Editing a nanobody against an OmpH family outer membrane protein

The target is an OmpH family outer membrane protein from a Xanthomonadales bacterium: MNIFRHILPACIIIIVATHSYAKKEEVDEVQEVQKLLGKAYELNYVDAAPVEISFIEKKIIQAKEFKEKRKKRDFSQIIAEIKADLKIVKKRYEINQLQKQLSHLKQSNIESQRILDDLQGQLQ

The starting nanobody, numbered sequentially along its chain, is: QVQLVESGGGLVQPGGSLRLSCAASGFSFRIISQGWYRQAPGKQRELVARFVSPSFTWYADSVKGRFTISGDNAKNTVYLQMNSLKPEDTAVYYCNANVLPDEDEDEADSYWGQGTQVTVSS

Predicted starting complex, target first:
């Protein structure tokens, strides 16, 4: 990018820069939620929350339709819903991981208690 | 009600290619997305590639540039073209699909194939 050693392009540069920023931000909302969904795929959230991921995928299809039909209120609402649903998916995954850890610790405690009971029985 | 039928697995030498297919069949369903997962012995199952209709694709970093997912929505079929295969690609590959029943509702379902073995041996 040859911005500008040359002062003459300053107005052109300003116009191009503001136009580019505005268009990128407006176009990026569907791409933004698609990137967030990609991270959910990468972290294997589909295995932990397959139904919730399916609803997000459906809502992305709906978001593209609302954008094409220029239904701005419906589009903003469904984008917000997708983002909220992705937070729920993350929490469900975190809960599932904690439940796995708890189950492992409970099994370890059961084995330790069995060993202790055996030793105490020998002292009677 | 949806059945996924996988094909195309096998044994191949490093640097070779395979093409996996996953055809969905059943009654009264609409596919939202299809993808491929893999599980190597002793490892967790991982997503390899996913296609969300009509045009969103996702790839794991380990396969980008080597694998290509494509879909034929009219046939409810997804393909995984695997090029430049490496021994670390050895795994059972599972197809998955997320579908809407004919619905009324908020009931999406997820379906899995039985898997196809891909073995890359030097």

Every structure and binding outcome described here comes from computation rather than experiment.

Trial 1 applies S53->N to the binder's CDR2, and binding is predicted to strengthen. Serine and asparagine both only graze target I61, so the local contact does not explain the gain. It may come from new packing elsewhere: binder F56 meets target L37 and I60, and binder L47 meets target E42. This variant becomes the working design.

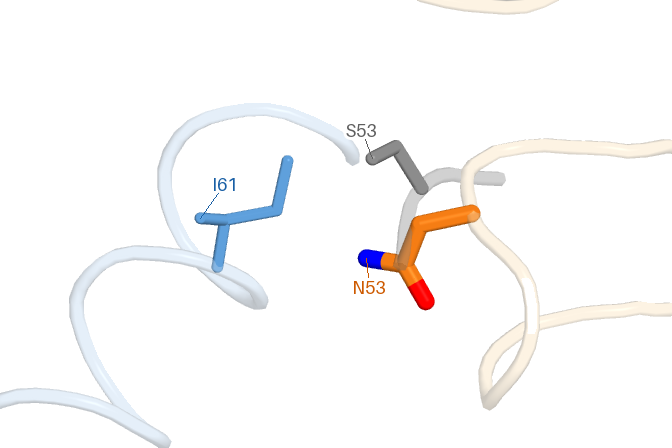
S53->N is shown beside target I61, with the old side chain gray, the new one orange and target residues blue. These views use one predicted model apiece and draw its polar contacts as dashes; the discussion ignores those that don't recur across predictions.

In trial 2, the A108->R variant loses predicted strength against the working design. This CDR3 alanine lightly touches target V51 and S54, and arginine packs against both. However, binder W112 loses its hydrogen bond to target D47, suggesting that the long side chain disturbs the neighboring interface. Alanine stays.

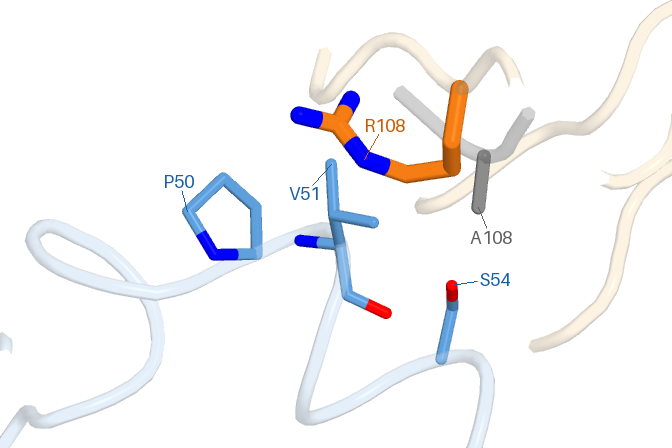
A108->R is shown with target P50, V51 and S54.

Trial 3, S33->D + S110->T, brings a steep decline in predicted affinity and is discarded. Binder S33, in CDR1, hydrogen bonds to target E57, while S110, in CDR3, skims target V46 and P50. The variant cannot be placed reliably on the target. Repulsion between the new aspartate and E57 is a plausible cause, although the two edits are not separated.

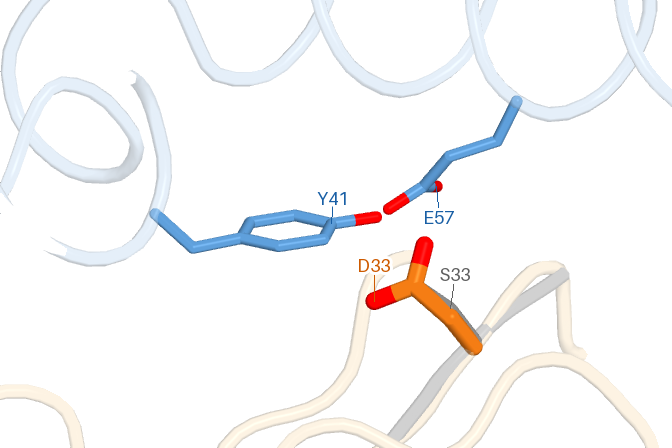
S33->D is overlaid on the earlier pose, with target Y41 and E57.

What A108->M does in trial 4 is reduce predicted binding. Methionine reaches target S54 and K58, and binder S55 gains a hydrogen bond to target K64. Yet binder L47 leaves target E42, and binder W112 again loses its bond to target D47. Since charged and uncharged replacements both cost that bond, size is the likelier problem. The edit is dropped.

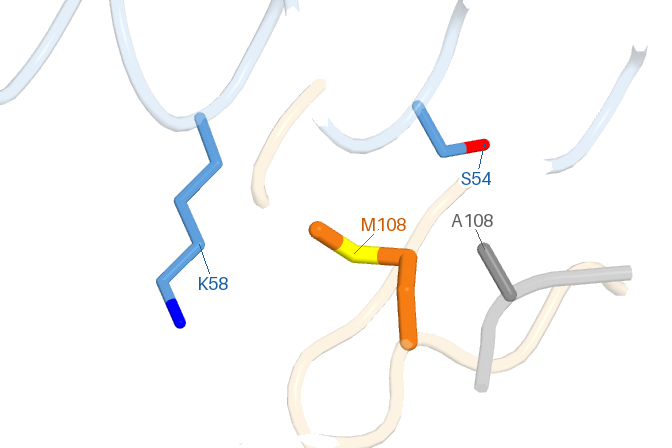
A108->M is shown with target S54 and K58.

The modelled effect of N98->R, in trial 5, is severely detrimental. The CDR3 asparagine lies at the edge of contact with target V46, P50, I53, S54 and E57, and with arginine no dependable complex emerges. Despite the nearby glutamate, a long charged side chain may be hard to bury against this partly nonpolar surface. Asparagine stays.

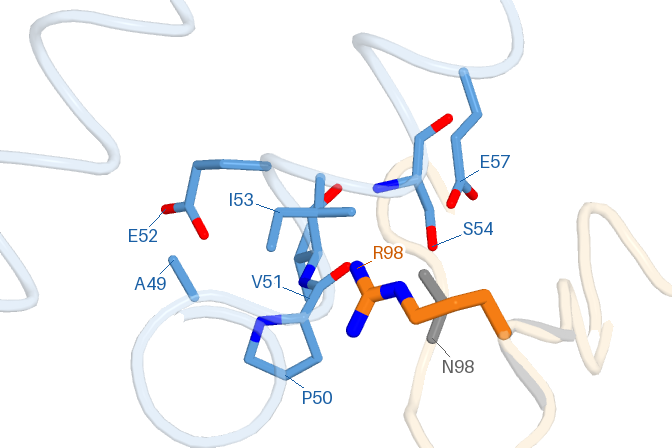
N98->R is overlaid on the earlier pose, with target P50, I53, S54 and E57.

Trial 6 swaps in R50->Y + A108->E, and the nanobody ends up a far weaker predicted binder. In the working design, R50 of CDR2 rests against target Y41. The variant has no trustworthy pose and is set aside. Losing that arginine, enlarging binder position 108 again, or adding negative charge opposite an acid-bearing surface could each contribute.

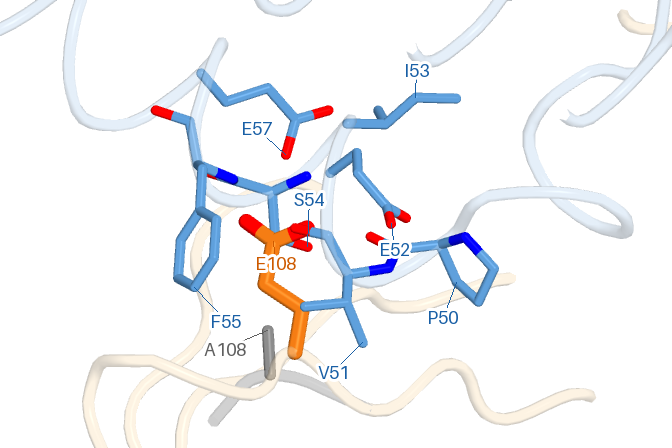
A108->E is overlaid on the earlier pose, with target V51, E52, S54 and F55.

When S33->R is applied in trial 7, binding is expected to weaken sharply. The serine's hydrogen bond to target E57 might seem ready to become a salt bridge, but no convincing binding arrangement is found. With both charges now tried, the site appears to need a small, neutral side chain. Serine stays.

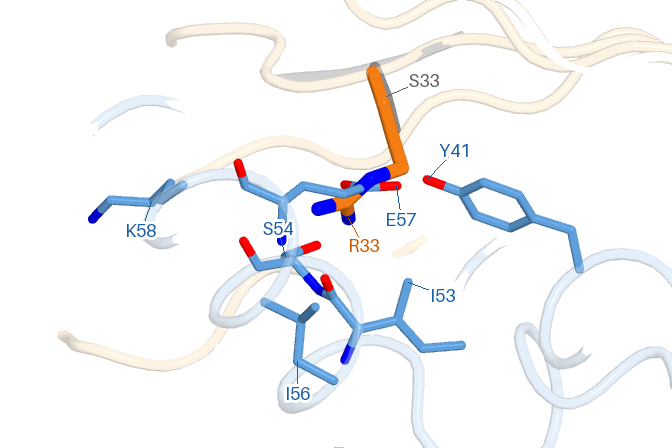
S33->R is overlaid on the earlier pose, with target Y41, I53, S54 and E57.

In trial 8, the N98->F + S110->M variant roughly keeps the predicted strength of the working design. Phenylalanine settles against target P50, I53, S54 and E57, and methionine against P50. Meanwhile target D47 loses its salt bridge to binder R45 and its hydrogen bond to binder W112, and binder L47 leaves target E42. Gains and losses seem to cancel, and neither edit is kept.

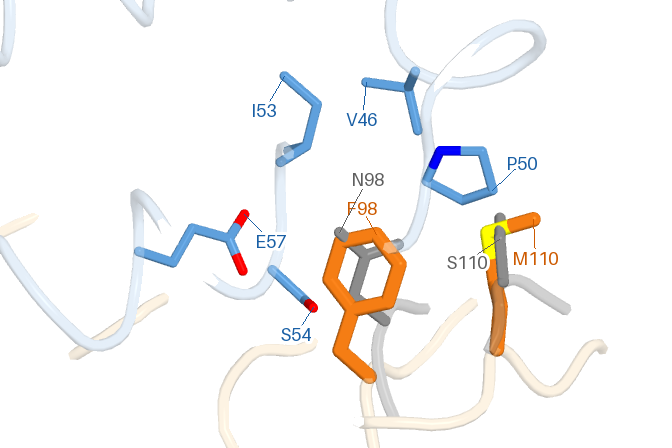
N98->F + S110->M is shown with target V46, P50, I53, S54 and E57.

Trial 9, R50->L + S110->F, gives a large drop in predicted affinity. The edits replace the arginine lying against target Y41 and put a bulky ring where serine brushed target V46 and P50. The resulting pose is too uncertain to show which matters more, and both edits are discarded.

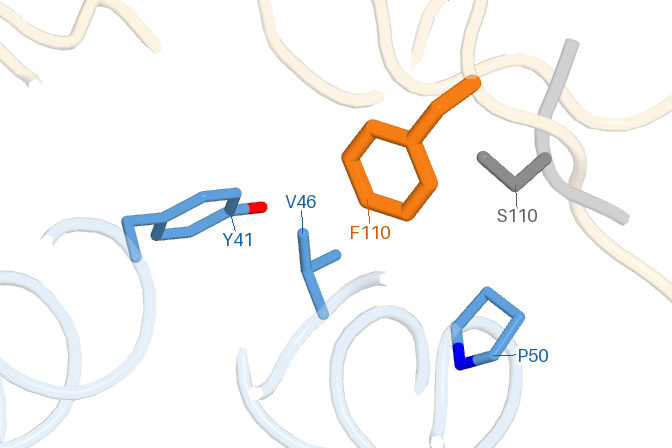
S110->F is shown with target Y41, V46 and P50.

What N96->L + N98->Y does in trial 10 is lower predicted binding. Leucine, like the CDR3 asparagine before it, hardly reaches target V46, while tyrosine packs against target P50 and S54. Binder L47, F56 and W112 lose their contacts with target E42, Q34 and D47, respectively. The local packing apparently fails to repay these losses, so the working design stands.

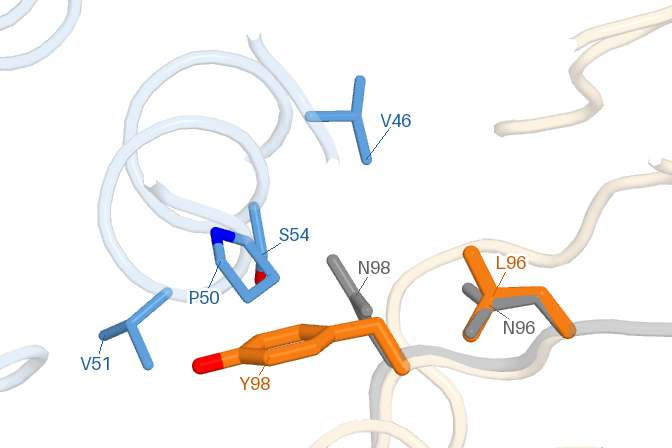
N96->L + N98->Y is shown with target V46, P50 and S54, the old binder overlaid on the new pose.

The computed effect of I32->H + D106->N, in trial 11, is favorable. The CDR1 isoleucine simply packed against target S54 and E57, whereas histidine hydrogen bonds to E57 and packs against E57 and K58. A polar ring plausibly suits this charged patch better. Binder position 106 makes only glancing contact before and after, though it may share the credit. Binder E105 gains a backbone hydrogen bond with target K58, while the salt bridge from binder R45 to target D47 is lost. Both edits join the working design.

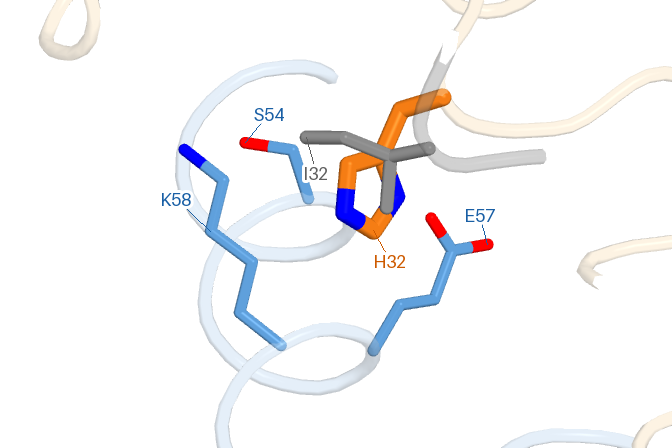
I32->H is shown with target S54, E57 and K58.

Trial 12 swaps in H32->Y + N53->Q, leaving a much weaker predicted binder. Tyrosine extends to target I61 and hydrogen bonds to the backbone of target S54 instead of to E57. Glutamine still only grazes I61. The pose shifts, and although binder R50 gains a salt bridge to target E57, binder Y37 loses its hydrogen bond to the backbone of target Y41. The larger ring may be displacing the nanobody. Neither edit is kept.

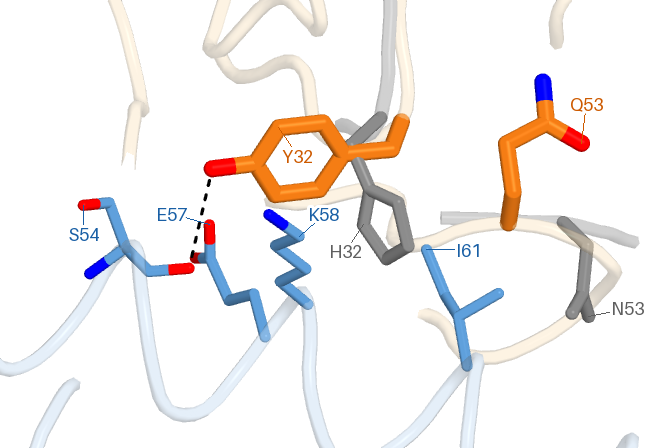
H32->Y + N53->Q is shown with target S54, E57, K58 and I61, the old binder overlaid on the new pose.

When F56->L + E103->G is applied in trial 13, binding is expected to strengthen. The CDR2 phenylalanine touched target Q34, L37, E57 and I60, and leucine retains only Q34 and I60. However, nearby binder W58 now packs against target L37 and Y41 and hydrogen bonds to the backbone of Q34, while giving up target K35. The smaller leucine may let the tryptophan settle in. Binder position 103 has no lasting target contact in either form, but glycine could act through CDR3 flexibility. Both edits are carried forward.

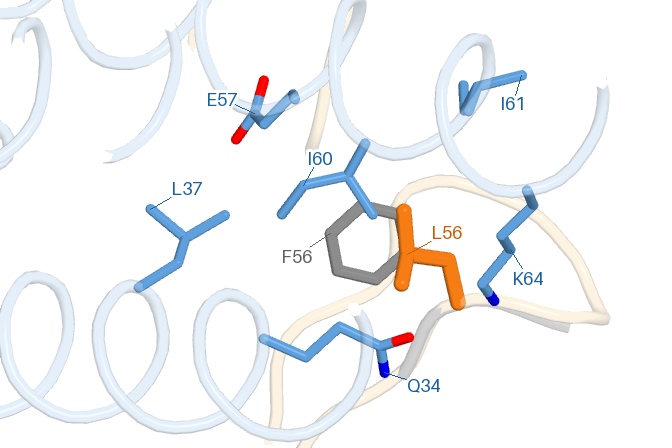
F56->L is shown with target Q34, L37, E57 and I60.

In trial 14, the R50->Y + W58->R variant loses a great deal of predicted strength and is rejected. Both original side chains lean on target Y41, and the tryptophan also covers target L37 and G38. No reliable pose remains. Glycine leaves a shallow surface on a helix that suits a flat ring, so arginine is probably a poor substitute, though R50->Y could also be responsible.

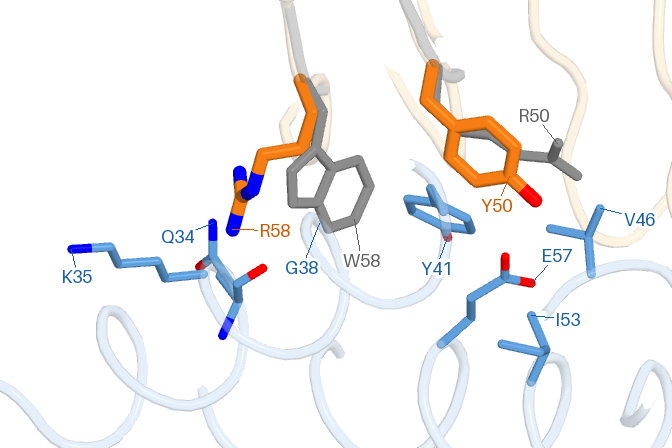
R50->Y + W58->R is overlaid on the earlier pose, with target Q34, G38, Y41 and E57.

Trial 15, R50->I + L56->W, brings a decline in predicted affinity. Isoleucine still meets target Y41, and tryptophan hydrogen bonds to Y41 while packing against target L37, E57, I60 and I61. But the nanobody shifts, carrying its H32 away from target E57 and K58 toward V46 and P50. Losing that polar anchor may outweigh the new packing, and the edits are dropped.

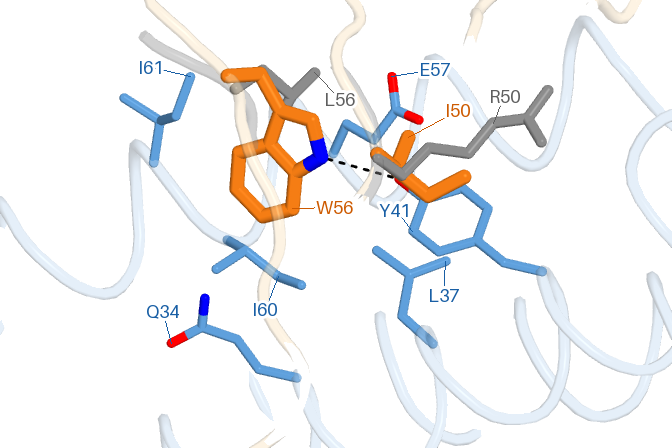
R50->I + L56->W is shown with target L37, Y41, E57 and I60, the old binder overlaid on the new pose.

What L56->W + E105->Y does in trial 16 is greatly reduce predicted binding. Tryptophan keeps target Q34 but trades I60 for L37. In CDR3, tyrosine still touches target F55 but cannot replace the glutamate's salt bridge to target K58. Binder Y37 and S55 also lose their hydrogen bonds with target Y41 and K64. These losses seem to exceed the contacts gained elsewhere, and neither edit is kept.

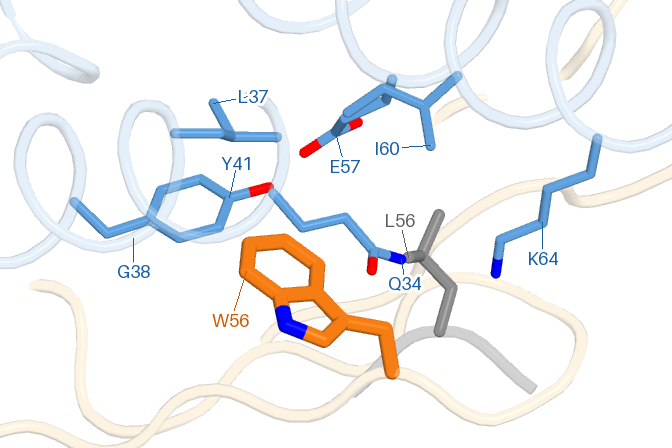
L56->W is shown with target Q34, L37, Y41 and I60.

The modelled effect of A108->V + D109->L, in trial 17, is detrimental. Valine extends the alanine's packing from target V51 to P50 and S54, while leucine loses the aspartate's faint contact with P50. Binder N98 loses a hydrogen bond to the backbone of target P50, and binder E105 its salt bridge to target K58. Either edit could be reshaping CDR3, and both are discarded.

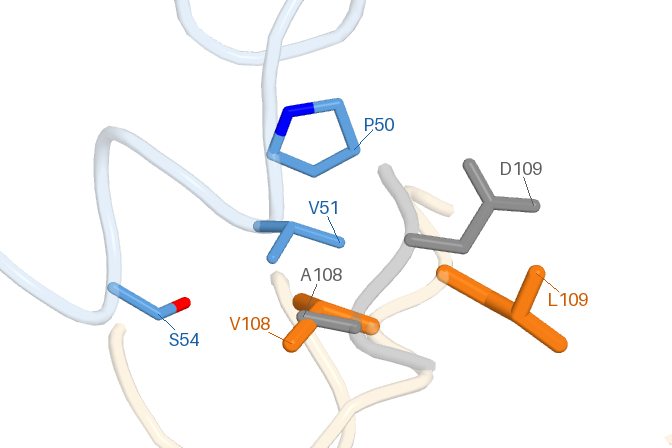
A108->V + D109->L is shown with target P50, V51 and S54.

Trial 18 swaps in H32->S + S110->N, and the nanobody is predicted to bind much like the working design. Serine gives up the histidine's packing but preserves the hydrogen bond to target E57, hinting that this bond matters more than the ring. Asparagine trades a hydrogen bond to target D47 for packing against V46, and binder N98 and A108 gain contact with target P50, which may compensate. The working design is unchanged.

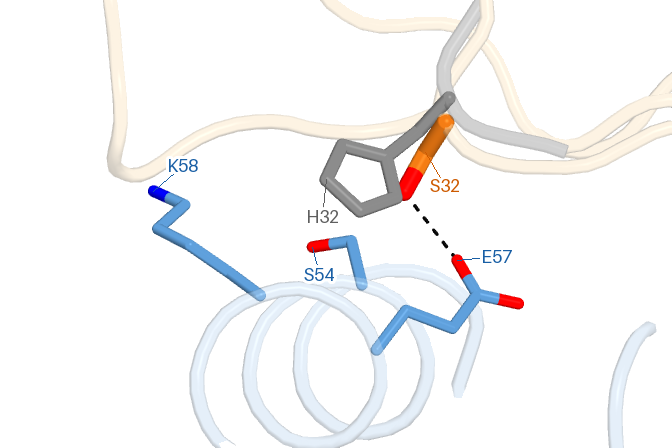
H32->S is shown with target S54, E57 and K58.

The best design overall comes from trial 13 and carries I32->H + S53->N + F56->L + E103->G + D106->N. Its interface is modelled with confidence, and it is predicted to bind far better than the starting nanobody.

Its sequence is: QVQLVESGGGLVQPGGSLRLSCAASGFSFRIHSQGWYRQAPGKQRELVARFVNPSLTWYADSVKGRFTISGDNAKNTVYLQMNSLKPEDTAVYYCNANVLPDGDENEADSYWGQGTQVTVSS

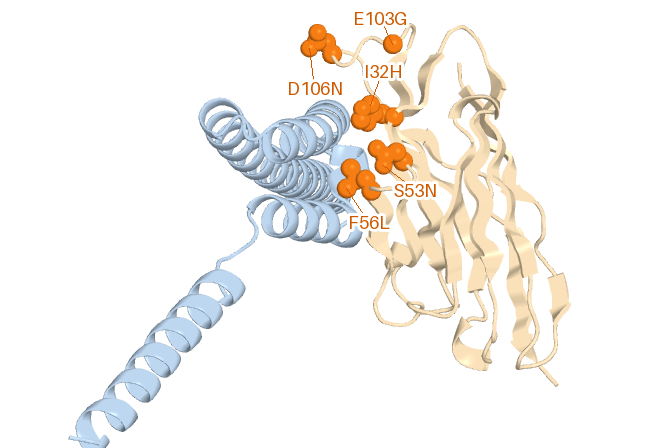
The whole final complex shows the target in pale blue and the binder in pale orange, with side chains that differ from the start as orange spheres.

The predictions favor a binder that meets this target's charged helical residues with well-placed polar groups. Target E57 takes hydrogen bonds from binder positions 32 and 33, with histidine or serine suiting the first and serine the second. Target K58 pairs with an acidic side chain at binder 105, and target D47 is held by binder R45, S110 and W112. Around target Q34, L37, Y41 and I60, the favored binder has a medium-sized hydrophobic residue at 56, tryptophan at 58 and arginine at 50, supported by framework Y37 and L47. The evidence for 50, 56 and 58 comes only from paired edits, whereas asparagine at 53 is favored on its own despite little contact.

The predictions argue against charge at binder 33, arginine at 98, anything larger than alanine at 108 and, less certainly, tyrosine at 32 or tryptophan at 56. On this surface, a larger side chain often adds local packing while costing polar contacts elsewhere, so the favored edits are those that fit the interface as a whole.